Scientist: How does the starting nanobody sit on its target, a prebacteriocin from Lactobacillales?

Target: MNKSEENVRLMMDQISAAYSDESVKDLPNVKSMLLKYATQLNKDSYCDLIATKLCKEISLYYFQNKETFPKALITLYGQLKPKAVRYDAEAVASFMLPVWF

Starting binder: QVQLQESGGGLVQPGGSLRLSCAASGFNFIIRSMSWVRQAPGEGREWVSRIETGESGTYYADSVKGRFTIARDNVKNTLYLLMDSLKSDDTAVYYCARSFISPSGRLVFDYWGQGTQVTVSS

This is the structural model for those sequences.
């Protein structure tokens, strides 16, 4: 596998780990979001763009669900943020969550 | 750890049918694209079929379209290949593989089963 293929595999593993996490077990909207991006990544492997879009959706979910926010999404956000910043640092800054950082 | 274990191979006559199974463990099966790949004696590996994540589509090599059907059971974490109208050209070791599409559009396989032999004798 070349480096770009390895990056896709790594991001798929990260999304899959969040999908399987106990903290999202009973959250069908979160599982649906994760499956959507895993499917997109499997078909159209632009990792940095996908990381940006998924980080944005995680941030929006946080503002709507602060008290019951799943730990798996905190972990995934941190794993994806470097790629999202590389793609569009200004966009990431607009939805960045200061309490996490 | 990721494990893929094929079964269901055997000896069949031309025109016969066979169902291959692949038991998957060590990863979240539903979120992954899966493929069947075969290797005939003395030849390279040939992609046969792919099934996407979730409710996404199925895809087939031209050599097997209309004769083979890929399916998945996400409750049992099992991939299937239903083979009908078998020909001698279908004789090969059949591998289950976990797959994804690379940024260049190439189908990539990151885990492989041990394979199951299918022999179509004339």
């Amino acid at each position: 596998m070349n480096k770009s293929e390895e990056n896709v595999r790594l991001m798929m593993d990260q999304i899959s780990a969040a999908y399987s996490d106990e903290s999202v077990k009973d959250l069908p909207n979160v599982k649906s979001m994760l499956l959507k991006y895993a499917t997109q990544l499997n078909k159209d492997s632009y990792c940095d763009l996908i990381a940006t879009k998924l980080c944005k959706e995680i941030s929006l979910y946080y503002f709507q669900n602060k008290e019951t926010f799943p730990k798996a999404l905190i972990t995934l956000y941190g794993q994806l943020k470097p790629k999202a910043v590389r793609y569009d640092a200004e966009a990431v800054a607009s939805f960045m969550l200061p309490v996490w950082f | 750890q990721v494990q893929l274990q094929e079964s269901g191979g055997g000896l069949v006559q031309p025109g016969g049918s066979l169902r291959l199974s692949c038991a998957a463990s060590g990863f979240n099966f539903i979120i992954r694209s899966m493929s069947w790949v075969r290797q005939a004696p003395g030849e390279g590996r040939e992609w046969v079929s792919r099934i996407e994540t979730g409710e996404s589509g199925t895809y087939y090599a031209d050599s097997v379209k209309g004769r083979f059907t890929i399916a998945r059971d996400n409750v049992k974490n099992t991939l299937y290949l239903l083979m009908d109208s078998l020909k001698s050209d279908d004789t090969a070791v059949y591998y289950c593989a976990r797959s994804f599409i690379s940024p260049s559009g190439r189908l990539v396989f990151d885990y492989w089963g041990q394979g199951t032999q299918v022999t179509v004798s004339s």

Colleague: It lies against a mostly helical surface. CDR1 meets the target around M12, D13, S16 and Y19, CDR2 reaches T39 and K43, and CDR3 covers the stretch from M1 to R9 along with N42 and S45. All structures and outcomes here are predictions, untested by experiment. Each mutant is compared with the template, the best design so far.

Scientist: What does F100->L do?

Colleague: The binder's F100, in CDR3, rests on target M1, E5, V8 and R9. Predicted binding is about the same, so the template stays. Leucine keeps only V8 and R9, and binder I101 loses its backbone hydrogen bond to target N42. The contacts don't explain why this costs so little.

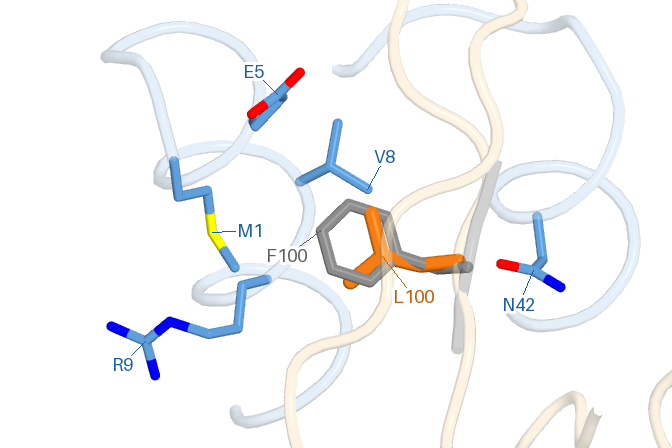
F100->L, with the old side chain gray, the new one orange, and target M1, E5, V8, R9 and N42 blue. The close-ups each come from a single predicted structure, whose polar contacts are dashed; a bond that most other predictions lack is treated as absent in the text.

Scientist: And R106->K, further along CDR3?

Colleague: R106 forms a salt bridge with target E5. The mutant ranks about level and isn't kept. Lysine makes the same bridge, suggesting that either positive side chain serves.

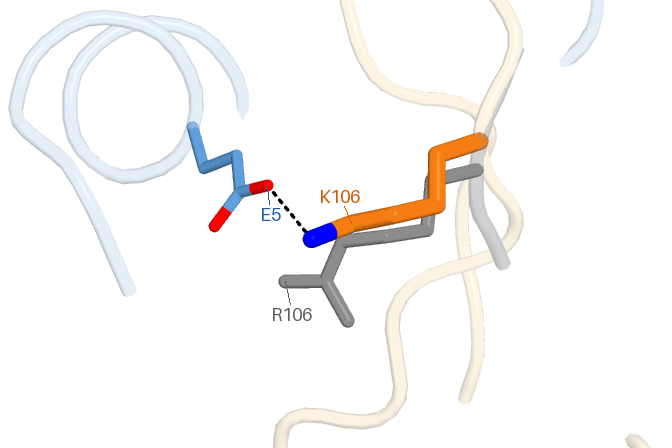
R106->K beside target E5.

Scientist: What about P103->Y?

Colleague: This CDR3 proline sits against target S4, V8 and S45. The edit is a predicted loss. The mutant can't be placed reliably on the target, so contacts offer no explanation.

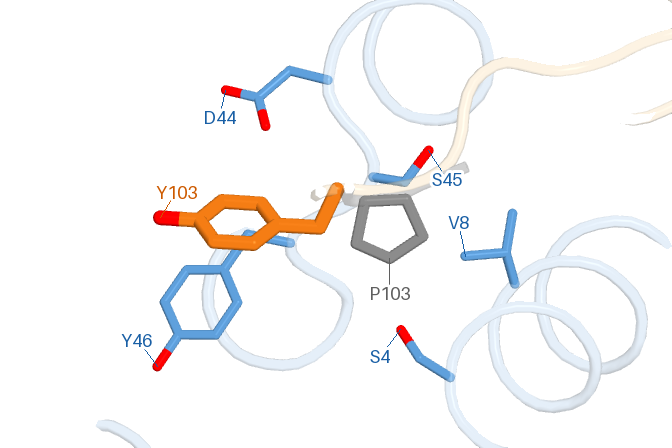
P103->Y with target S4, V8, D44, S45 and Y46.

Scientist: What happens when D110->R reverses a charge?

Colleague: D110, also in CDR3, lies against target R9. Predicted binding is far weaker. The new arrangement is too uncertain to describe, but a positive side chain facing R9 would plausibly be repelled.

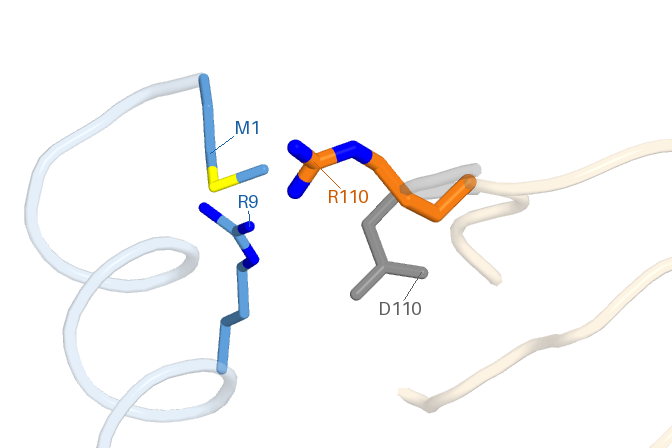
D110->R near target M1 and R9.

Scientist: Over in CDR1, how does R32->Y fare?

Colleague: R32 touches target M12 and forms a salt bridge with D13. This is a large predicted gain, and the mutant becomes the template. Tyrosine lies against M12 and S16 and hydrogen-bonds to D13. Binder N28 trades its contact with target Y19 for hydrogen bonds to S16, and binder E52 gains a salt bridge to target K43, though I101's backbone bond to target N42 goes. The ring probably fits the helix surface better, while its hydroxyl still gives D13 a partner.

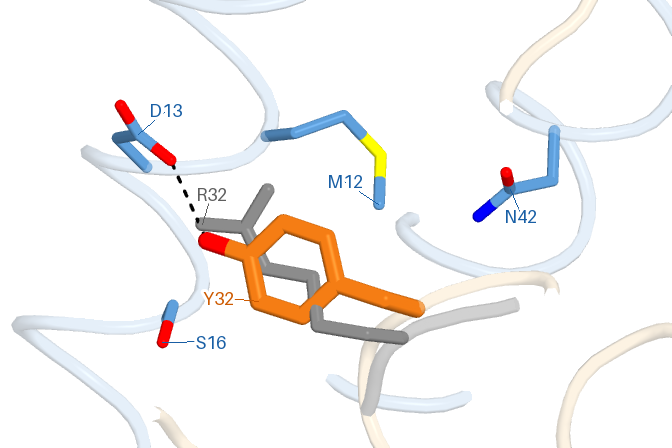
R32->Y with target M12, D13, S16 and N42.

Scientist: Serine also has a hydroxyl. What does Y32->S give?

Colleague: It replaces the ring spanning target M12, D13 and S16, and the mutant ranks far lower. Serine holds no lasting contact, and binder N28 loses its bonds to target S16. New contacts elsewhere, including binder I31 against target I15, don't compensate. A hydroxyl seems of little use without the ring's reach and bulk.

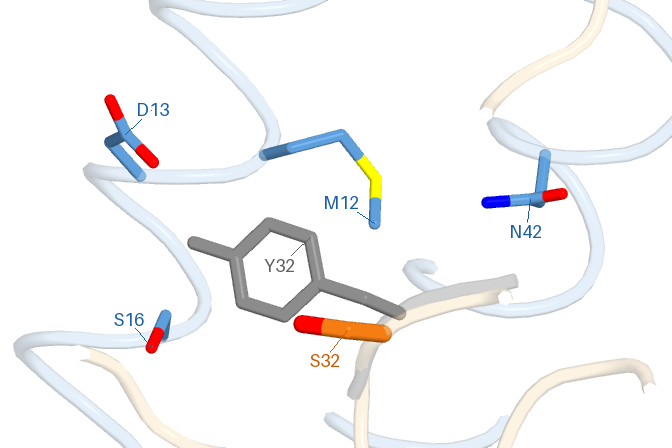
Y32->S with target M12, D13, S16 and N42.

Scientist: How about D110->K?

Colleague: The template still has aspartate against target R9. With lysine, predicted affinity is much lower. It touches target M1 and R9, bringing two positive charges together, and binder Y111 loses a hydrogen bond to R9. Repulsion would account for both the lysine and arginine results.

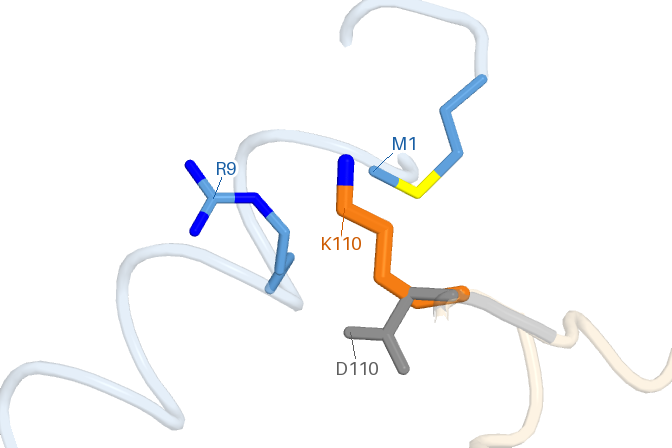
D110->K near target M1 and R9.

Scientist: What comes of T53->P in CDR2?

Colleague: In this template, T53 only grazes target L35, A38, T39 and N42. Predicted binding is stronger, and the edit is carried forward. Proline settles against A38, T39 and N42. Target S45 gains a hydrogen bond with the backbone of binder S102 while losing touch with binder P103. Proline's compact ring likely fits more snugly, and it may steady the loop.

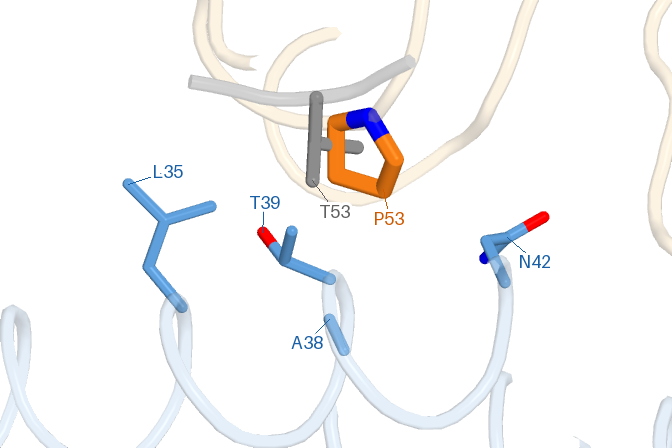
T53->P with target L35, A38, T39 and N42.

Scientist: And a larger ring, with F100->W?

Colleague: F100 still covers target M1, E5, V8 and R9. The mutant ranks lower. Tryptophan keeps M1, V8 and R9 but loses E5. Leucine also loses E5, without a penalty, so awkward bulk in this template is a likelier cause.

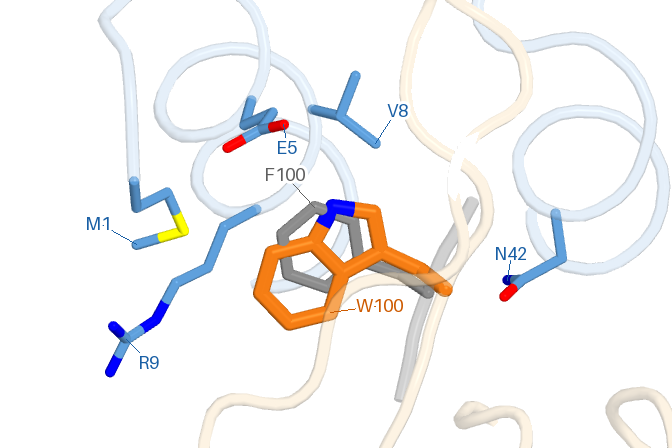
F100->W with target M1, E5, V8, R9 and N42.

Scientist: What does removing a side chain with S33->G do?

Colleague: S33, in CDR1, just brushes target N42. The result is a predicted gain, making this the new template. Glycine is hardly in contact either, but CDR3 engages N42 differently. Binder S99 and I101 hydrogen-bond to it through their backbones, and F100 rests against it in place of I101. Removing the side chain may give the neighbouring loop room to settle.

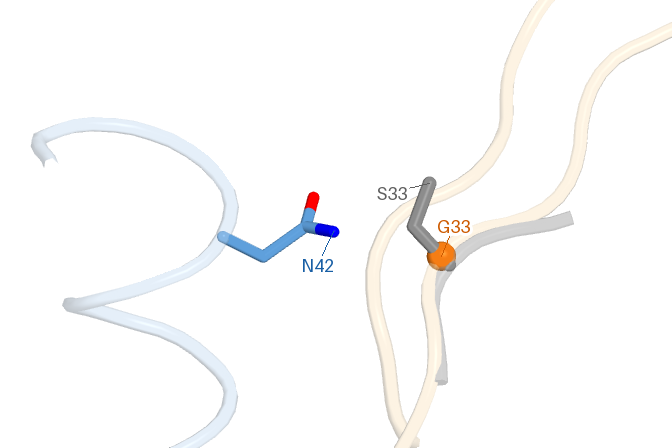
S33->G beside target N42.

Scientist: And the same swap in CDR2, S56->G?

Colleague: S56 has only glancing contact with target T39. Predicted affinity is essentially unchanged, so serine stays. Glycine makes no stable contact, and the position appears peripheral.

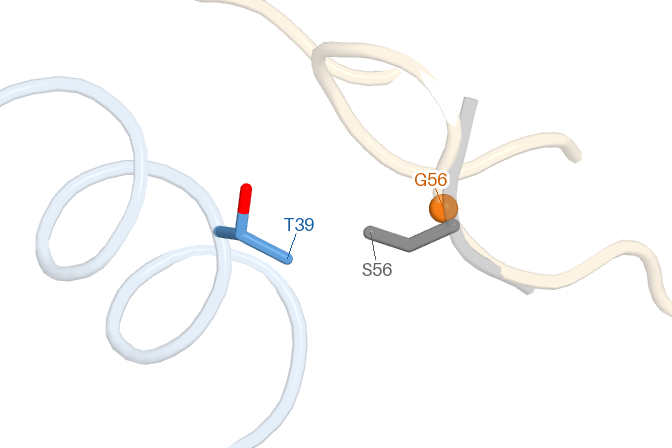
S56->G near target T39.

Scientist: What about N28->T in CDR1?

Colleague: N28 hydrogen-bonds to target S20 and to both the side chain and backbone of S16. The mutant ranks alongside the template, which stands. Threonine keeps a bond to S16 and leans on target Y19, so packing may offset the lost polar contacts.

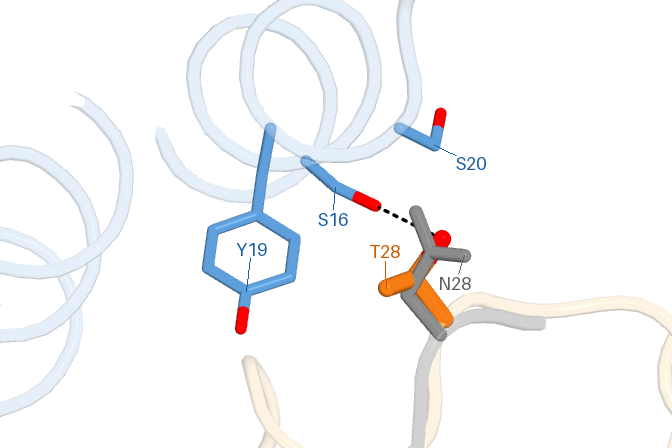
N28->T with target S16, Y19 and S20.

Scientist: How does P53->N turn out?

Colleague: The proline now rests on target T39 and N42. Predicted binding is weaker with asparagine. It touches T39 and hydrogen-bonds to its side chain and backbone, but leaves N42. Binder I31 also loses target L35, and binder F100 loses N42. Proline's shape seems worth more here than added hydrogen bonds.

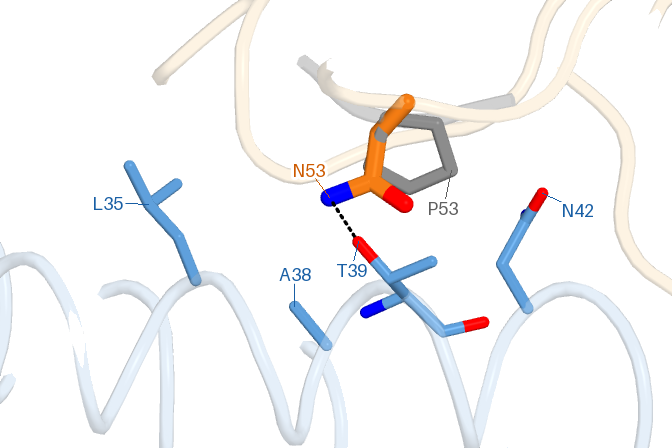
P53->N with target L35, A38, T39 and N42.

Scientist: What if P103->R adds a charge?

Colleague: P103 currently touches target S4 and V8. There is no clear predicted gain or loss, and proline is retained. Arginine instead forms a salt bridge with target D44, lies against Y46 and bonds to S45 through its backbone. Meanwhile binder S102 loses target E5 and S45, and binder E52 loses its bridge to K43. The changes plausibly cancel.

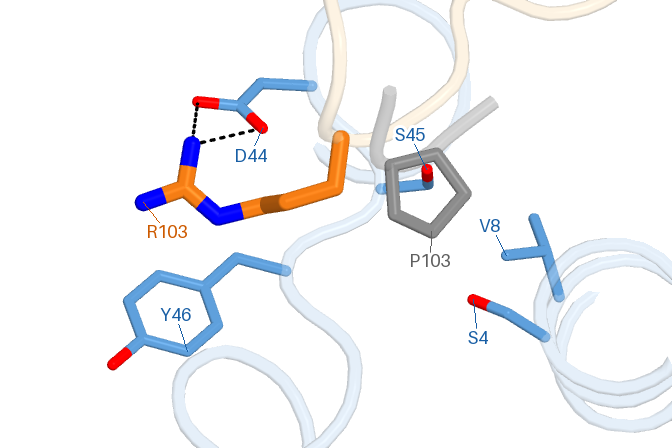
P103->R with target S4, V8, D44, S45 and Y46.

Scientist: And Y111->E in CDR3?

Colleague: Y111 hydrogen-bonds to target R9. Predicted binding holds about steady, and the edit isn't adopted. Glutamate finds no consistent partner, and the bridge from binder E52 to target K43 drops out. The tyrosine's bond looks dispensable, and an acid placed near R9 doesn't necessarily pair with it.

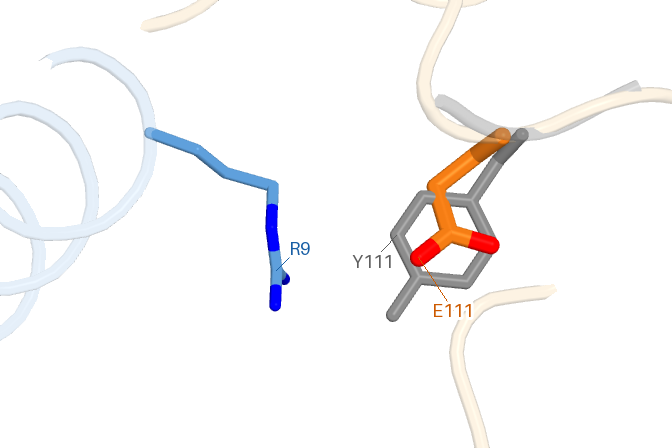
Y111->E near target R9.

Scientist: What does Y32->A show?

Colleague: Y32 still lies on target M12 and S16 and bonds to D13. Predicted affinity is lower with alanine, which keeps no regular contact with the target. Like serine, it is probably too short to reach the helix.

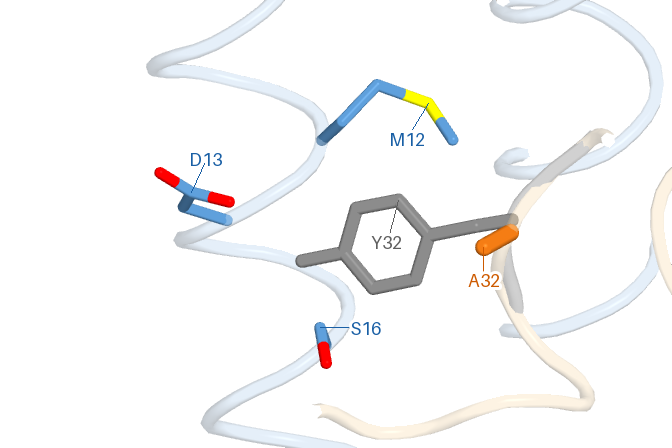
Y32->A with target M12, D13 and S16.

Scientist: Next door, how does I31->L compare?

Colleague: I31 nestles among target S16, Y19, L35 and A38. The ranking hardly moves, so isoleucine remains. Leucine touches the same residues, although binder N28 loses its bond to target S20. This largely hydrophobic patch appears to accept either shape.

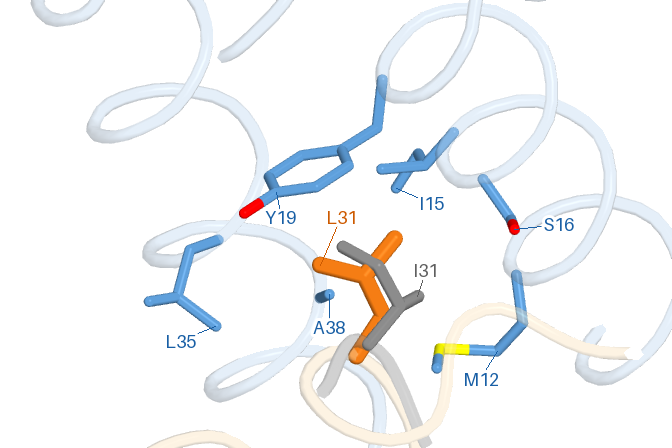
I31->L with target M12, I15, S16, Y19, L35 and A38.

Scientist: What does R106->K do on the present template?

Colleague: R106 is still paired with target E5. Predicted affinity is again about equal, and arginine stays. Lysine preserves the salt bridge, which fits the idea that either can supply the charge.

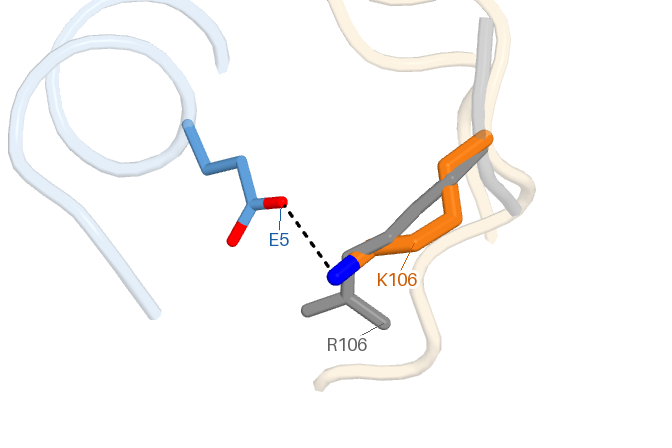
R106->K with target E5.

Scientist: And F100->W in this setting?

Colleague: F100 now reaches target M12 and N42 as well as M1, E5, V8 and R9. This time the mutant ranks about even, leaving the template as it is. Tryptophan keeps all but E5, and binder E52 loses its bridge to target K43. The loop's altered seating after S33->G may accommodate the larger ring, though the contacts don't settle that.

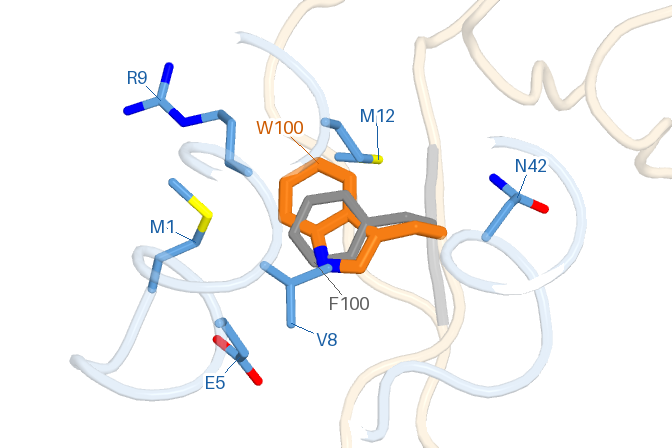
F100->W with target M1, E5, V8, R9, M12 and N42.

Scientist: Which design is best overall?

Colleague: The one carrying R32->Y, T53->P and S33->G. It ranks far higher than the start, and its interface is predicted with confidence.

Final binder: QVQLQESGGGLVQPGGSLRLSCAASGFNFIIYGMSWVRQAPGEGREWVSRIEPGESGTYYADSVKGRFTIARDNVKNTLYLLMDSLKSDDTAVYYCARSFISPSGRLVFDYWGQGTQVTVSS

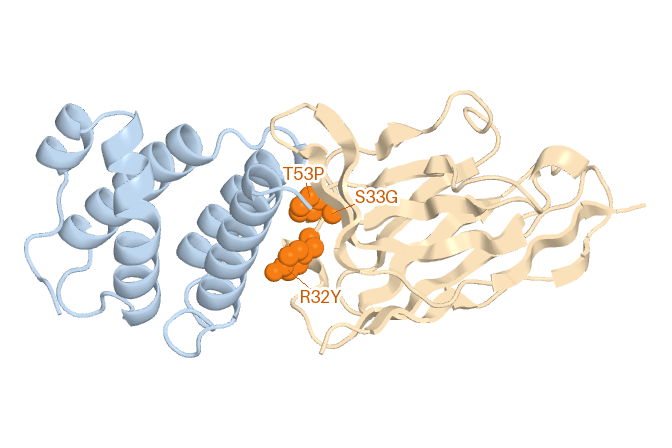
The final complex, with the target pale blue, the binder pale orange, and side chains that differ from the start as orange spheres.

Scientist: So what does this target want from a binder?

Colleague: In CDR1, the predictions favor tyrosine at binder position 32, where it can cover target M12 and S16 and bond to D13. Beside it, isoleucine or leucine at 31 suits the patch around target Y19 and L35. They also favor proline at 53 against target T39 and N42, and glycine at 33, which seems to help CDR3 close onto N42.

In CDR3, the modelled interface pairs aspartate at 110 with target R9, and arginine or lysine at 106 with target E5. Position 100 carries a hydrophobic side chain over target V8 and R9, with neither leucine nor tryptophan improving on phenylalanine. Binder positions 28, 56 and 111 tolerate the edits tried, and 103 accepts proline or arginine.

The predictions argue most strongly against a positive charge at binder position 110 or a small side chain at 32. They also disfavor asparagine at 53, tyrosine at 103 and, depending on the template, tryptophan at 100.